# Fitting a nanobody to a CHY-type domain

How can one binder satisfy a surface where greasy side chains, histidine rings and charged groups lie close together? Burying nonpolar surface is generally favorable, but polar groups that lose their water need new partners. A nanobody faces this problem on the target here, a CHY-type domain-containing protein.

Target sequence: MSRPTVRGAVIDDQTRCRHWHGPYDVVAIKFACCGDFYPCISCHAEATEHPVRRWPISQRADPAVLCGVCGHLLTIDDYLVATSCPACSAAFNPRCSLHHHLYFELAGETGSAAPDPNAKVEM

Starting nanobody: QVQLQESGGGLVQAGGSLRLSCAASGSLSYSGLMTWYRQAPGKQREWVATMTWRGPWAYASSVEGRFTLSRDNAKNTVYLQMNSLKPEDTAVYYCNLMNPEGDYWGQGTQVTVSS

The two are predicted to dock like this:
Amino acid sequence: MSRPTVRGAVIDDQTRCRHWHGPYDVVAIKFACCGDFYPCISCHAEATEHPVRRWPISQRADPAVLCGVCGHLLTIDDYLVATSCPACSAAFNPRCSLHHHLYFELAGETGSAAPDPNAKVEM
Amino acid sequence: QVQLQESGGGLVQAGGSLRLSCAASGSLSYSGLMTWYRQAPGKQREWVATMTWRGPWAYASSVEGRFTLSRDNAKNTVYLQMNSLKPEDTAVYYCNLMNPEGDYWGQGTQVTVSS
């Protein structure tokens, strides 16, 4: 029911932060190592000194992803396939999919596709 | 604009060590993530390890315990120390910087581990 507190260098009510604040930067992630929500890896790195832990595959049902637009919590499984919030339709930053493996262990990590820098990432 | 240059690759016997360097020639920001990827012929590019501006973030399970990230902030350079190398580590290693302005890639450096 209540919206979790988002820590870090947050700059607005939609979880944009000092590091990532484009129109689609509206997601915050609960970190497995501490249970706290941060808008990005850099926010977590600035605020903590504890060892980082990624979410294990067995815990993908955890509602670890917050939509900063409406406050809906997504499970990790749902977030990994989402391009937008299922509750409010807010678009998520498509570049975030390039780094899901930094937050979450993915099936077949040694065989998981790394982003193809020559495919559709033209920025 | 950031330009990245990898170096330090080469041919080494199994069990040996190499240190790769990724030198950046532009402004690095606090939001920047410096990542090593590798790609063997006929395979998809594989994540290896990621560094934030505060230090190492994470390693792929296939390299954890054998590879170590470090950096020299004065030189804008990130290092990947690769110990206990295996033939399976043979690949072209790429350095990547992701920040809000874009994703930047180096040209790659070849690492070949002979049995």
């Amino acid at each position: 029911m209540s919206r979790p507190t988002v820590r870090g260098a947050v700059i607005d009510d939609q979880t944009r932060c000092r590091h990532w604040h484009g129109p689609y930067d509206v997601v915050a992630i609960k970190f497995a190592c501490c249970g706290d929500f941060y808008p990005c890896i850099s926010c977590h790195a600035e605020a903590t000194e504890h060892p980082v832990r990624r979410w294990p595959i067995s815990q993908r049902a955890d509602p670890a992803v917050l939509c900063g637009v409406c406050g809906h919590l997504l499970t990790i499984d749902d977030y990994l396939v989402a391009t937008s919030c299922p509750a409010c339709s807010a678009a998520f930053n498509p570049r975030c999919s390039l780094h899901h493996h930094l937050y979450f262990e993915l099936a077949g990590e040694t065989g998981s596709a790394a982003p193809d820098p020559n495919a559709k990432v033209e920025m | 604009q950031v330009q990245l240059q990898e170096s330090g690759g080469g041919l080494v016997q199994a069990g040996g060590s190499l240190r790769l360097s990724c030198a950046a020639s532009g402004s690095l920001s606090y939001s920047g993530l410096m990542t090593w990827y590798r790609q063997a012929p006929g395979k998809q590019r594989e994540w290896v390890a990621t560094m934030t501006w505060r230090g190492p973030w994470a390693y792929a399970s296939s390299v954890e315990g054998r590879f170590t990230l470090s950096r020299d902030n004065a030189k804008n350079t990130v290092y990947l120390q690769m110990n206990s190398l295996k033939p399976e580590d043979t690949a072209v290693y790429y350095c990547n910087l992701m920040n809000p302005e874009g994703d930047y890639w180096g040209q790659g450096t070849q690492v070949t581990v002979s049995s």

All structures and outcomes are computed rather than measured, with each effect drawn from a comparison of modelled interfaces. Residues are numbered sequentially along each chain, not by an antibody scheme. Each mutant is built on, and compared with, the best design so far, called the current lead. Substitutions always belong to the binder.

## The binding loops and their target partners

Is there any binding benefit from R54N/G102V?

Prediction: No benefit, no harm. In CDR2, asparagine keeps the hydrogen bond to the backbone of target A45 but gives up arginine's salt bridge with target E49 and its packing against E46. In CDR3, V102 loses the backbone hydrogen bond to target R95. These losses appear tolerable together, and the starting design remains the current lead.

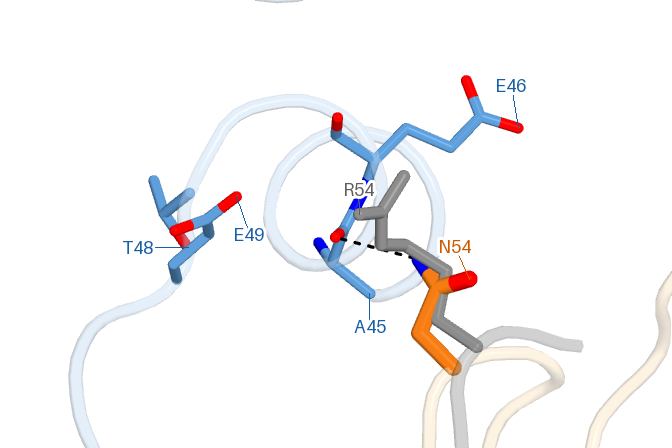
R54N beside target A45, E46, T48 and E49, with the old side chain gray, the new one orange and target residues blue. The close-ups each come from a single predicted structure, whose polar contacts are dashed; the discussion ignores those that don't recur across predictions.

Does Y30K/S31F/R54L/W57Y leave binding intact?

Prediction: Yes, essentially untouched. In CDR1, K30 lets go of target H19, while the new phenylalanine lies against target R18 and H19. In CDR2, L54 keeps its packing without arginine's polar bonds, and Y57 retains only target I41 and V52 from tryptophan's broad footprint. Gains may offset losses, and nothing is carried forward.

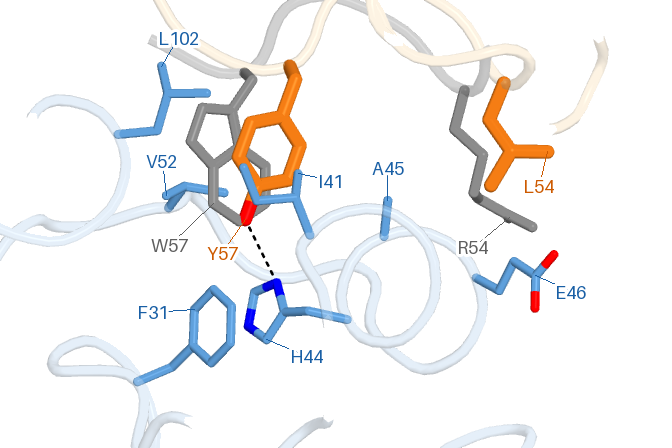
W57Y and R54L with target F31, I41, H44, A45, E46, V52 and L102.

What is the net effect on binding of Y30V/N99H/P100T/G102L?

Prediction: A net loss. In the current lead, Y30 rests on target H19, P100 rests on target W20, and the CDR3 backbone at 99, 100 and 102 hydrogen-bonds to target R95. The mutant cannot be placed reliably on the target, so disruption of this loop is only a plausible explanation.

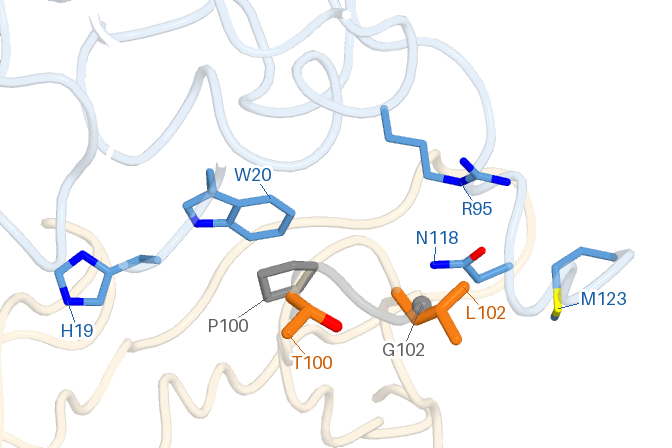
P100T and G102L with target residues including H19, W20 and R95.

Does W57T/N99T bring any binding benefit?

Prediction: Neither benefit nor harm. T57 gives up tryptophan's contacts with target F31, I41, H44, V52 and L102, while T99 preserves the backbone bond to target R95. New contacts elsewhere, including binder P56 against target A45, may compensate. The large ring seems less essential than its footprint suggests, and the current lead stays.

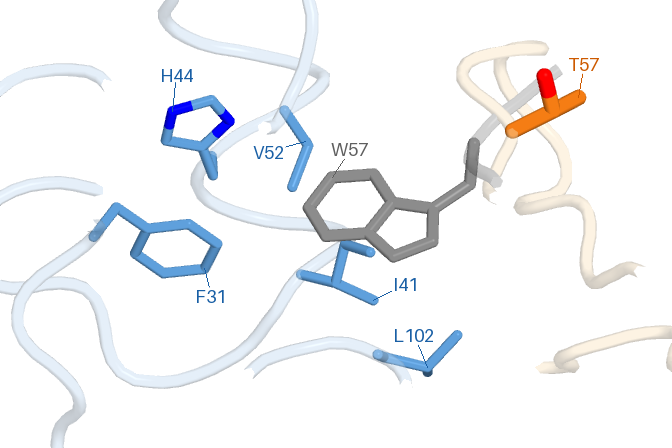
W57T with target F31, I41, H44, V52 and L102.

Is binding left intact by S31P/P100H?

Prediction: No, it is impaired. Beforehand, binder S31 touches target H19, and P100 engages target W20 and R95. The mutant has no dependable modelled arrangement to compare. Because proline restricts the backbone, adding one to CDR1 and removing one from CDR3 could reshape either loop.

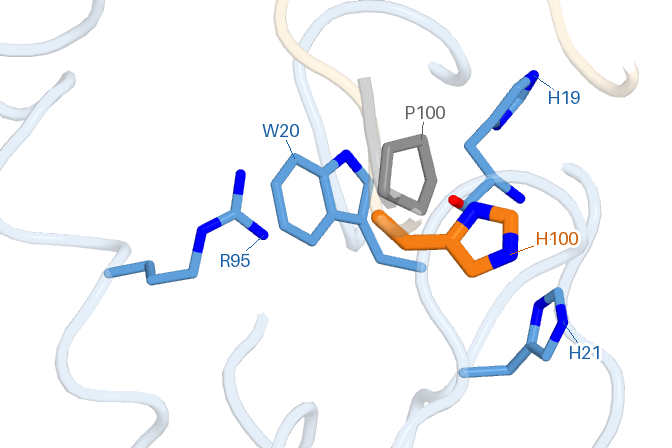
P100H with target H19, W20, H21 and R95.

What is the net effect of altering the current lead with T52I/R54K?

Prediction: A net gain in binding. In CDR2, T52 only grazes target I41, whereas isoleucine settles against it, a natural pairing of hydrocarbon side chains. K54 keeps the salt bridge with target E49 and the bond to the A45 backbone, and adds a hydrogen bond to the backbone of target T48. Either substitution could be responsible, and both enter the current lead.

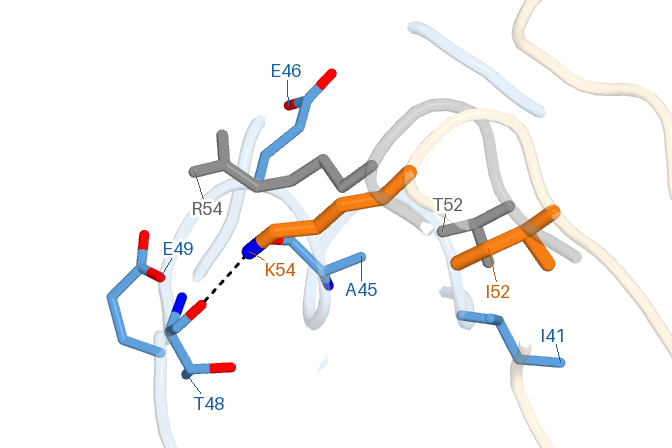
R54K and T52I with target I41, A45, E46, T48 and E49.

## Around target H19, W20 and R95

Is anything gained in binding from S31D/P56V?

Prediction: No gain, but no harm. Aspartate touches target H19 as serine does, and binder position 56 in CDR2 has no lasting contact as either proline or valine. The added charge finds no salt bridge, and the pair is not kept.

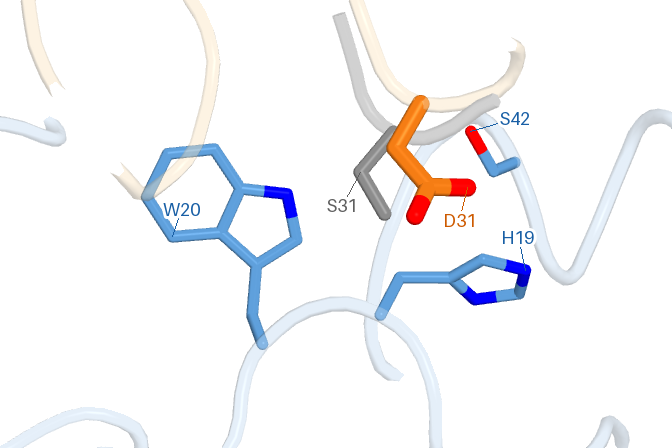
S31D with target H19, W20 and S42.

Does L33Y/P100Q leave binding intact?

Prediction: Yes, and it improves it. In the current lead, CDR1 residue L33 lies against target H99. Tyrosine keeps that contact, extends to target W20 and I41, and hydrogen-bonds to W20, so a ring with a polar tip seems to suit this mixed patch. In CDR3, Q100 trades proline's contacts with target W20 and R95 for a hydrogen bond to the backbone of target H21. Both are carried forward, and proline at 100 is evidently replaceable in this setting.

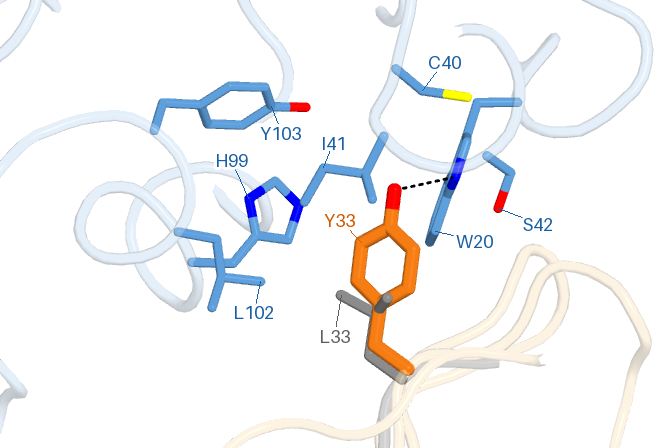
L33Y with target residues including W20, I41, H99 and L102.

On balance, what does W53V/A58I/M98E/D103L do to binding?

Prediction: A net gain. In CDR3, E98 retains methionine's packing against target W20, R95 and H99, adding a salt bridge with R95 and a hydrogen bond to H99. L103 rests on target L98 and P115, where aspartate has only marginal contacts by this stage. In CDR2, V53 loses tryptophan's contacts with target A45 and E46, and I58 begins to brush the surface. Charge pairing is an attractive explanation, but no substitution is isolated, and all four join the current lead.

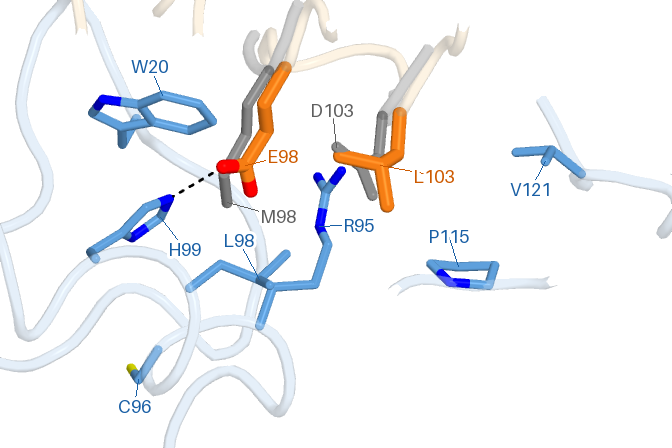
M98E and D103L with target residues including W20, R95, L98, H99 and P115.

## CDR2 and the helix carrying target I41 and A45

Does binding benefit from Y30I/K54Y?

Prediction: No, the pair is a liability. Binder position 30 has no stable contact before or after. K54 now only skims target A45 and E46, and tyrosine loses even that. Lysine's charge may suit this acidic neighborhood better, but such small contact changes explain little.

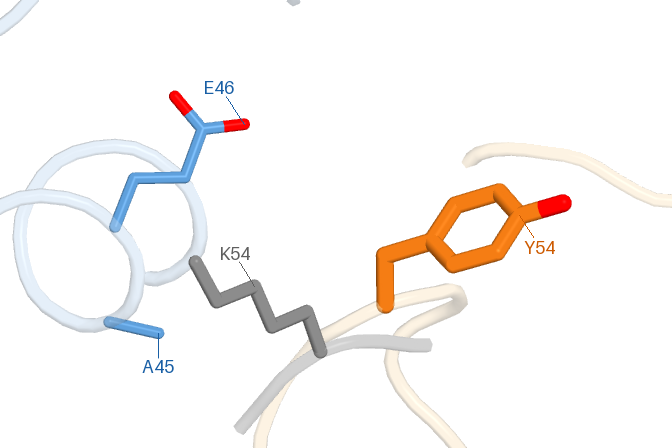
K54Y with target A45 and E46.

Does binding stay intact with Y30F/I58W?

Prediction: No, it is severely impaired. F30, like Y30, makes no lasting contact. I58 lightly touches the patch around target I41, V52 and L102, whereas tryptophan presses against I41 and V52, and the nanobody shifts position. The ring may be too bulky for the existing fit, so closer local contact need not mean a better interface.

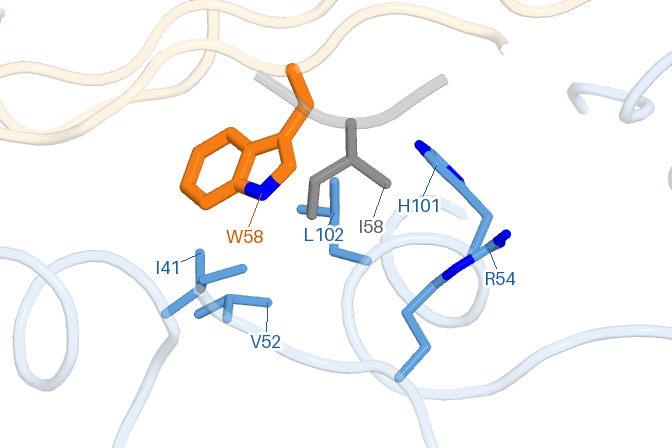
I58W with target I41, V52, R54, H101 and L102.

## The helix from target R95 to L102 and its surroundings

What is the net effect on binding of Y30F/E98D?

Prediction: No net effect. Although the binder shifts, the shorter acid preserves glutamate's packing, its salt bridge with target R95 and its hydrogen bond to target H99. Charge may matter more than length here. F30 again has no stable partner, and its tolerance here points toward I58W as the likelier cause of the previous loss. The current lead keeps Y30 and E98.

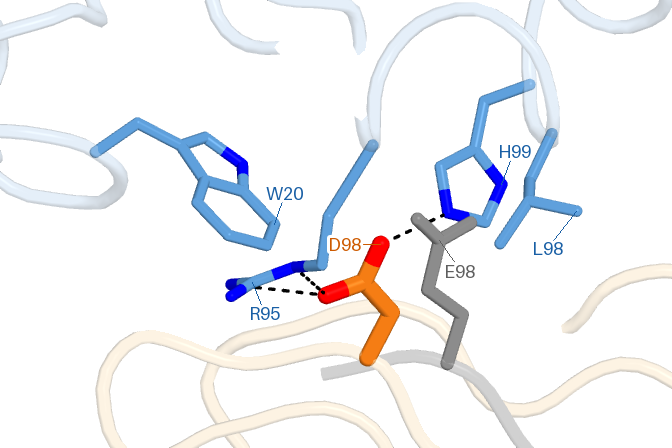
E98D with target W20, R95, L98 and H99.

Is there any binding benefit from Y30P/Y33N?

Prediction: None, it is a liability. Binder Y33 hydrogen-bonds to target W20 and nestles among W20, I41, H99 and L102, while asparagine scarcely reaches W20 and L102. A small polar group seems a poor substitute for the ring, though P30, still without a target partner, might also distort CDR1.

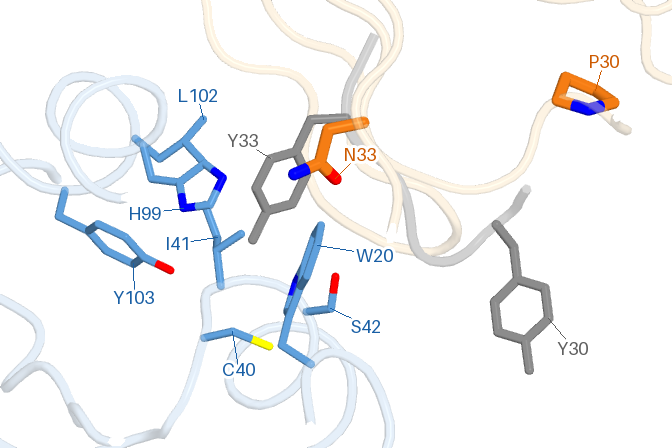
Y33N and Y30P with target residues including W20, I41, H99 and L102.

Does T50L/Y104Q preserve binding?

Prediction: No, it weakens it. In CDR2, leucine still meets target L102 but lacks the hydroxyl of threonine, and the hydrogen bond to target H101 disappears. CDR3 position 104 has no lasting contact either way. The binder also shifts, losing the G102 bond to target R95 and the L103 contact with target L98, so the cause may extend beyond position 50.

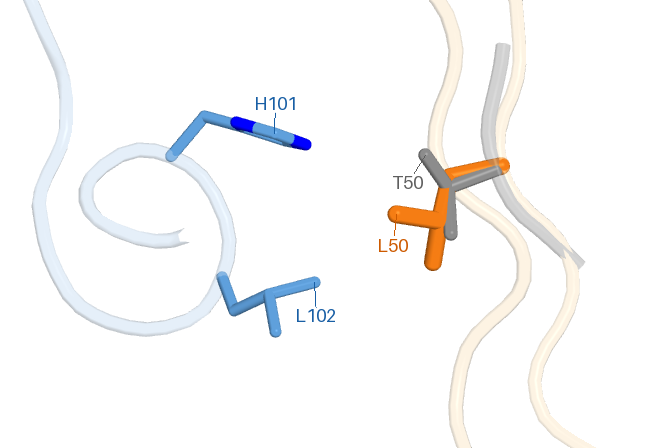
T50L with target H101 and L102, the old binder overlaid on the new pose.

What is the net result when the current lead takes on G55P/N99T?

Prediction: A net gain in binding. P55 loses glycine's faint contact with target A45, and T99 makes the same backbone bond to target R95 as asparagine. These contacts do not explain the gain. Proline might stiffen CDR2, or threonine might steady CDR3, although N99T brings no predicted gain when paired with W57T. Both substitutions are kept.

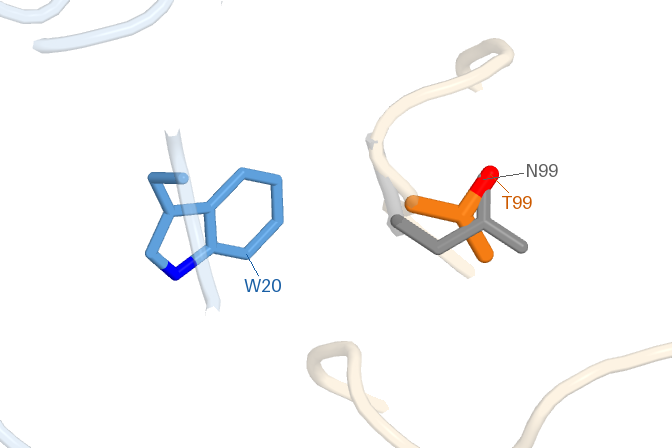
N99T with target W20.

Does K54F/E98G offer any binding benefit?

Prediction: None, it is a major liability. F54 lies against target A45 and E46 but loses lysine's hydrogen bond to the A45 backbone. G98 forfeits glutamate's bonds to target R95 and H99 and hardly reaches W20. The binder shifts, and G102 releases target R95. Removing the acid plausibly costs much, but the ring at 54 may share the blame.

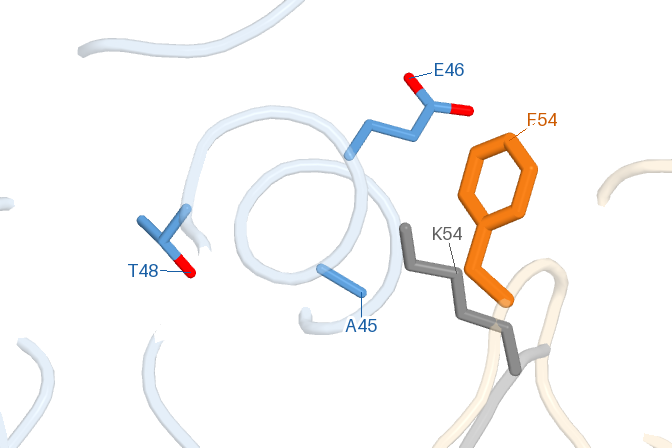
K54F with target A45, E46 and T48.

## The whole interface

The best design overall carries L33Y/T52I/W53V/R54K/G55P/A58I/M98E/N99T/P100Q/D103L. It is predicted to bind far better than the starting nanobody, with moderate confidence in the modelled interface.

Final nanobody: QVQLQESGGGLVQAGGSLRLSCAASGSLSYSGYMTWYRQAPGKQREWVATMIVKPPWIYASSVEGRFTLSRDNAKNTVYLQMNSLKPEDTAVYYCNLETQEGLYWGQGTQVTVSS

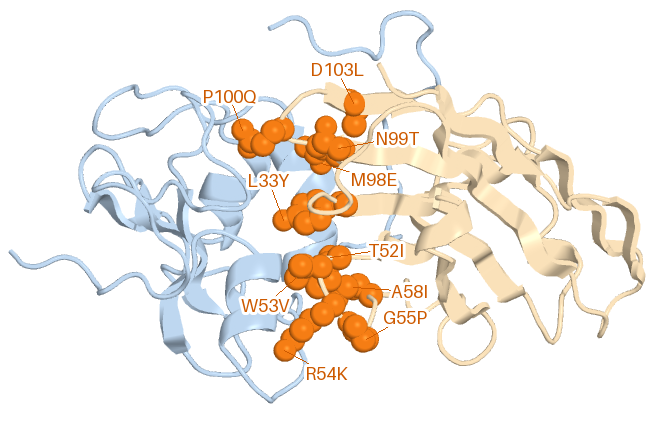
The final complex, with the target pale blue, the binder pale orange and side chains that differ from the start as orange spheres.

The predictions favor nonpolar packing combined with well-placed polar partners, though the roles of single positions are inferred from grouped substitutions. They favor tyrosine at binder position 33, spanning target W20, I41, H99 and L102, and an acid at 98, facing target R95 and H99. Nearby, the binder backbone at 99 and 102 holds target R95, glutamine at 100 reaches target H21, and leucine at 103 covers target L98.

In CDR2, the favored set is threonine at 50, isoleucines at 52 and 58 against target I41, lysine at 54 beside target A45, and proline at 55. Framework residues Q44, R45, W47 and S61 also contact the target, but remain untested.

The predictions argue against tryptophan at binder position 58, aromatic rings at 54, leucine at 50, shrinking Y33 and stripping the acid from 98. Each appears only in mutants with weaker predicted binding.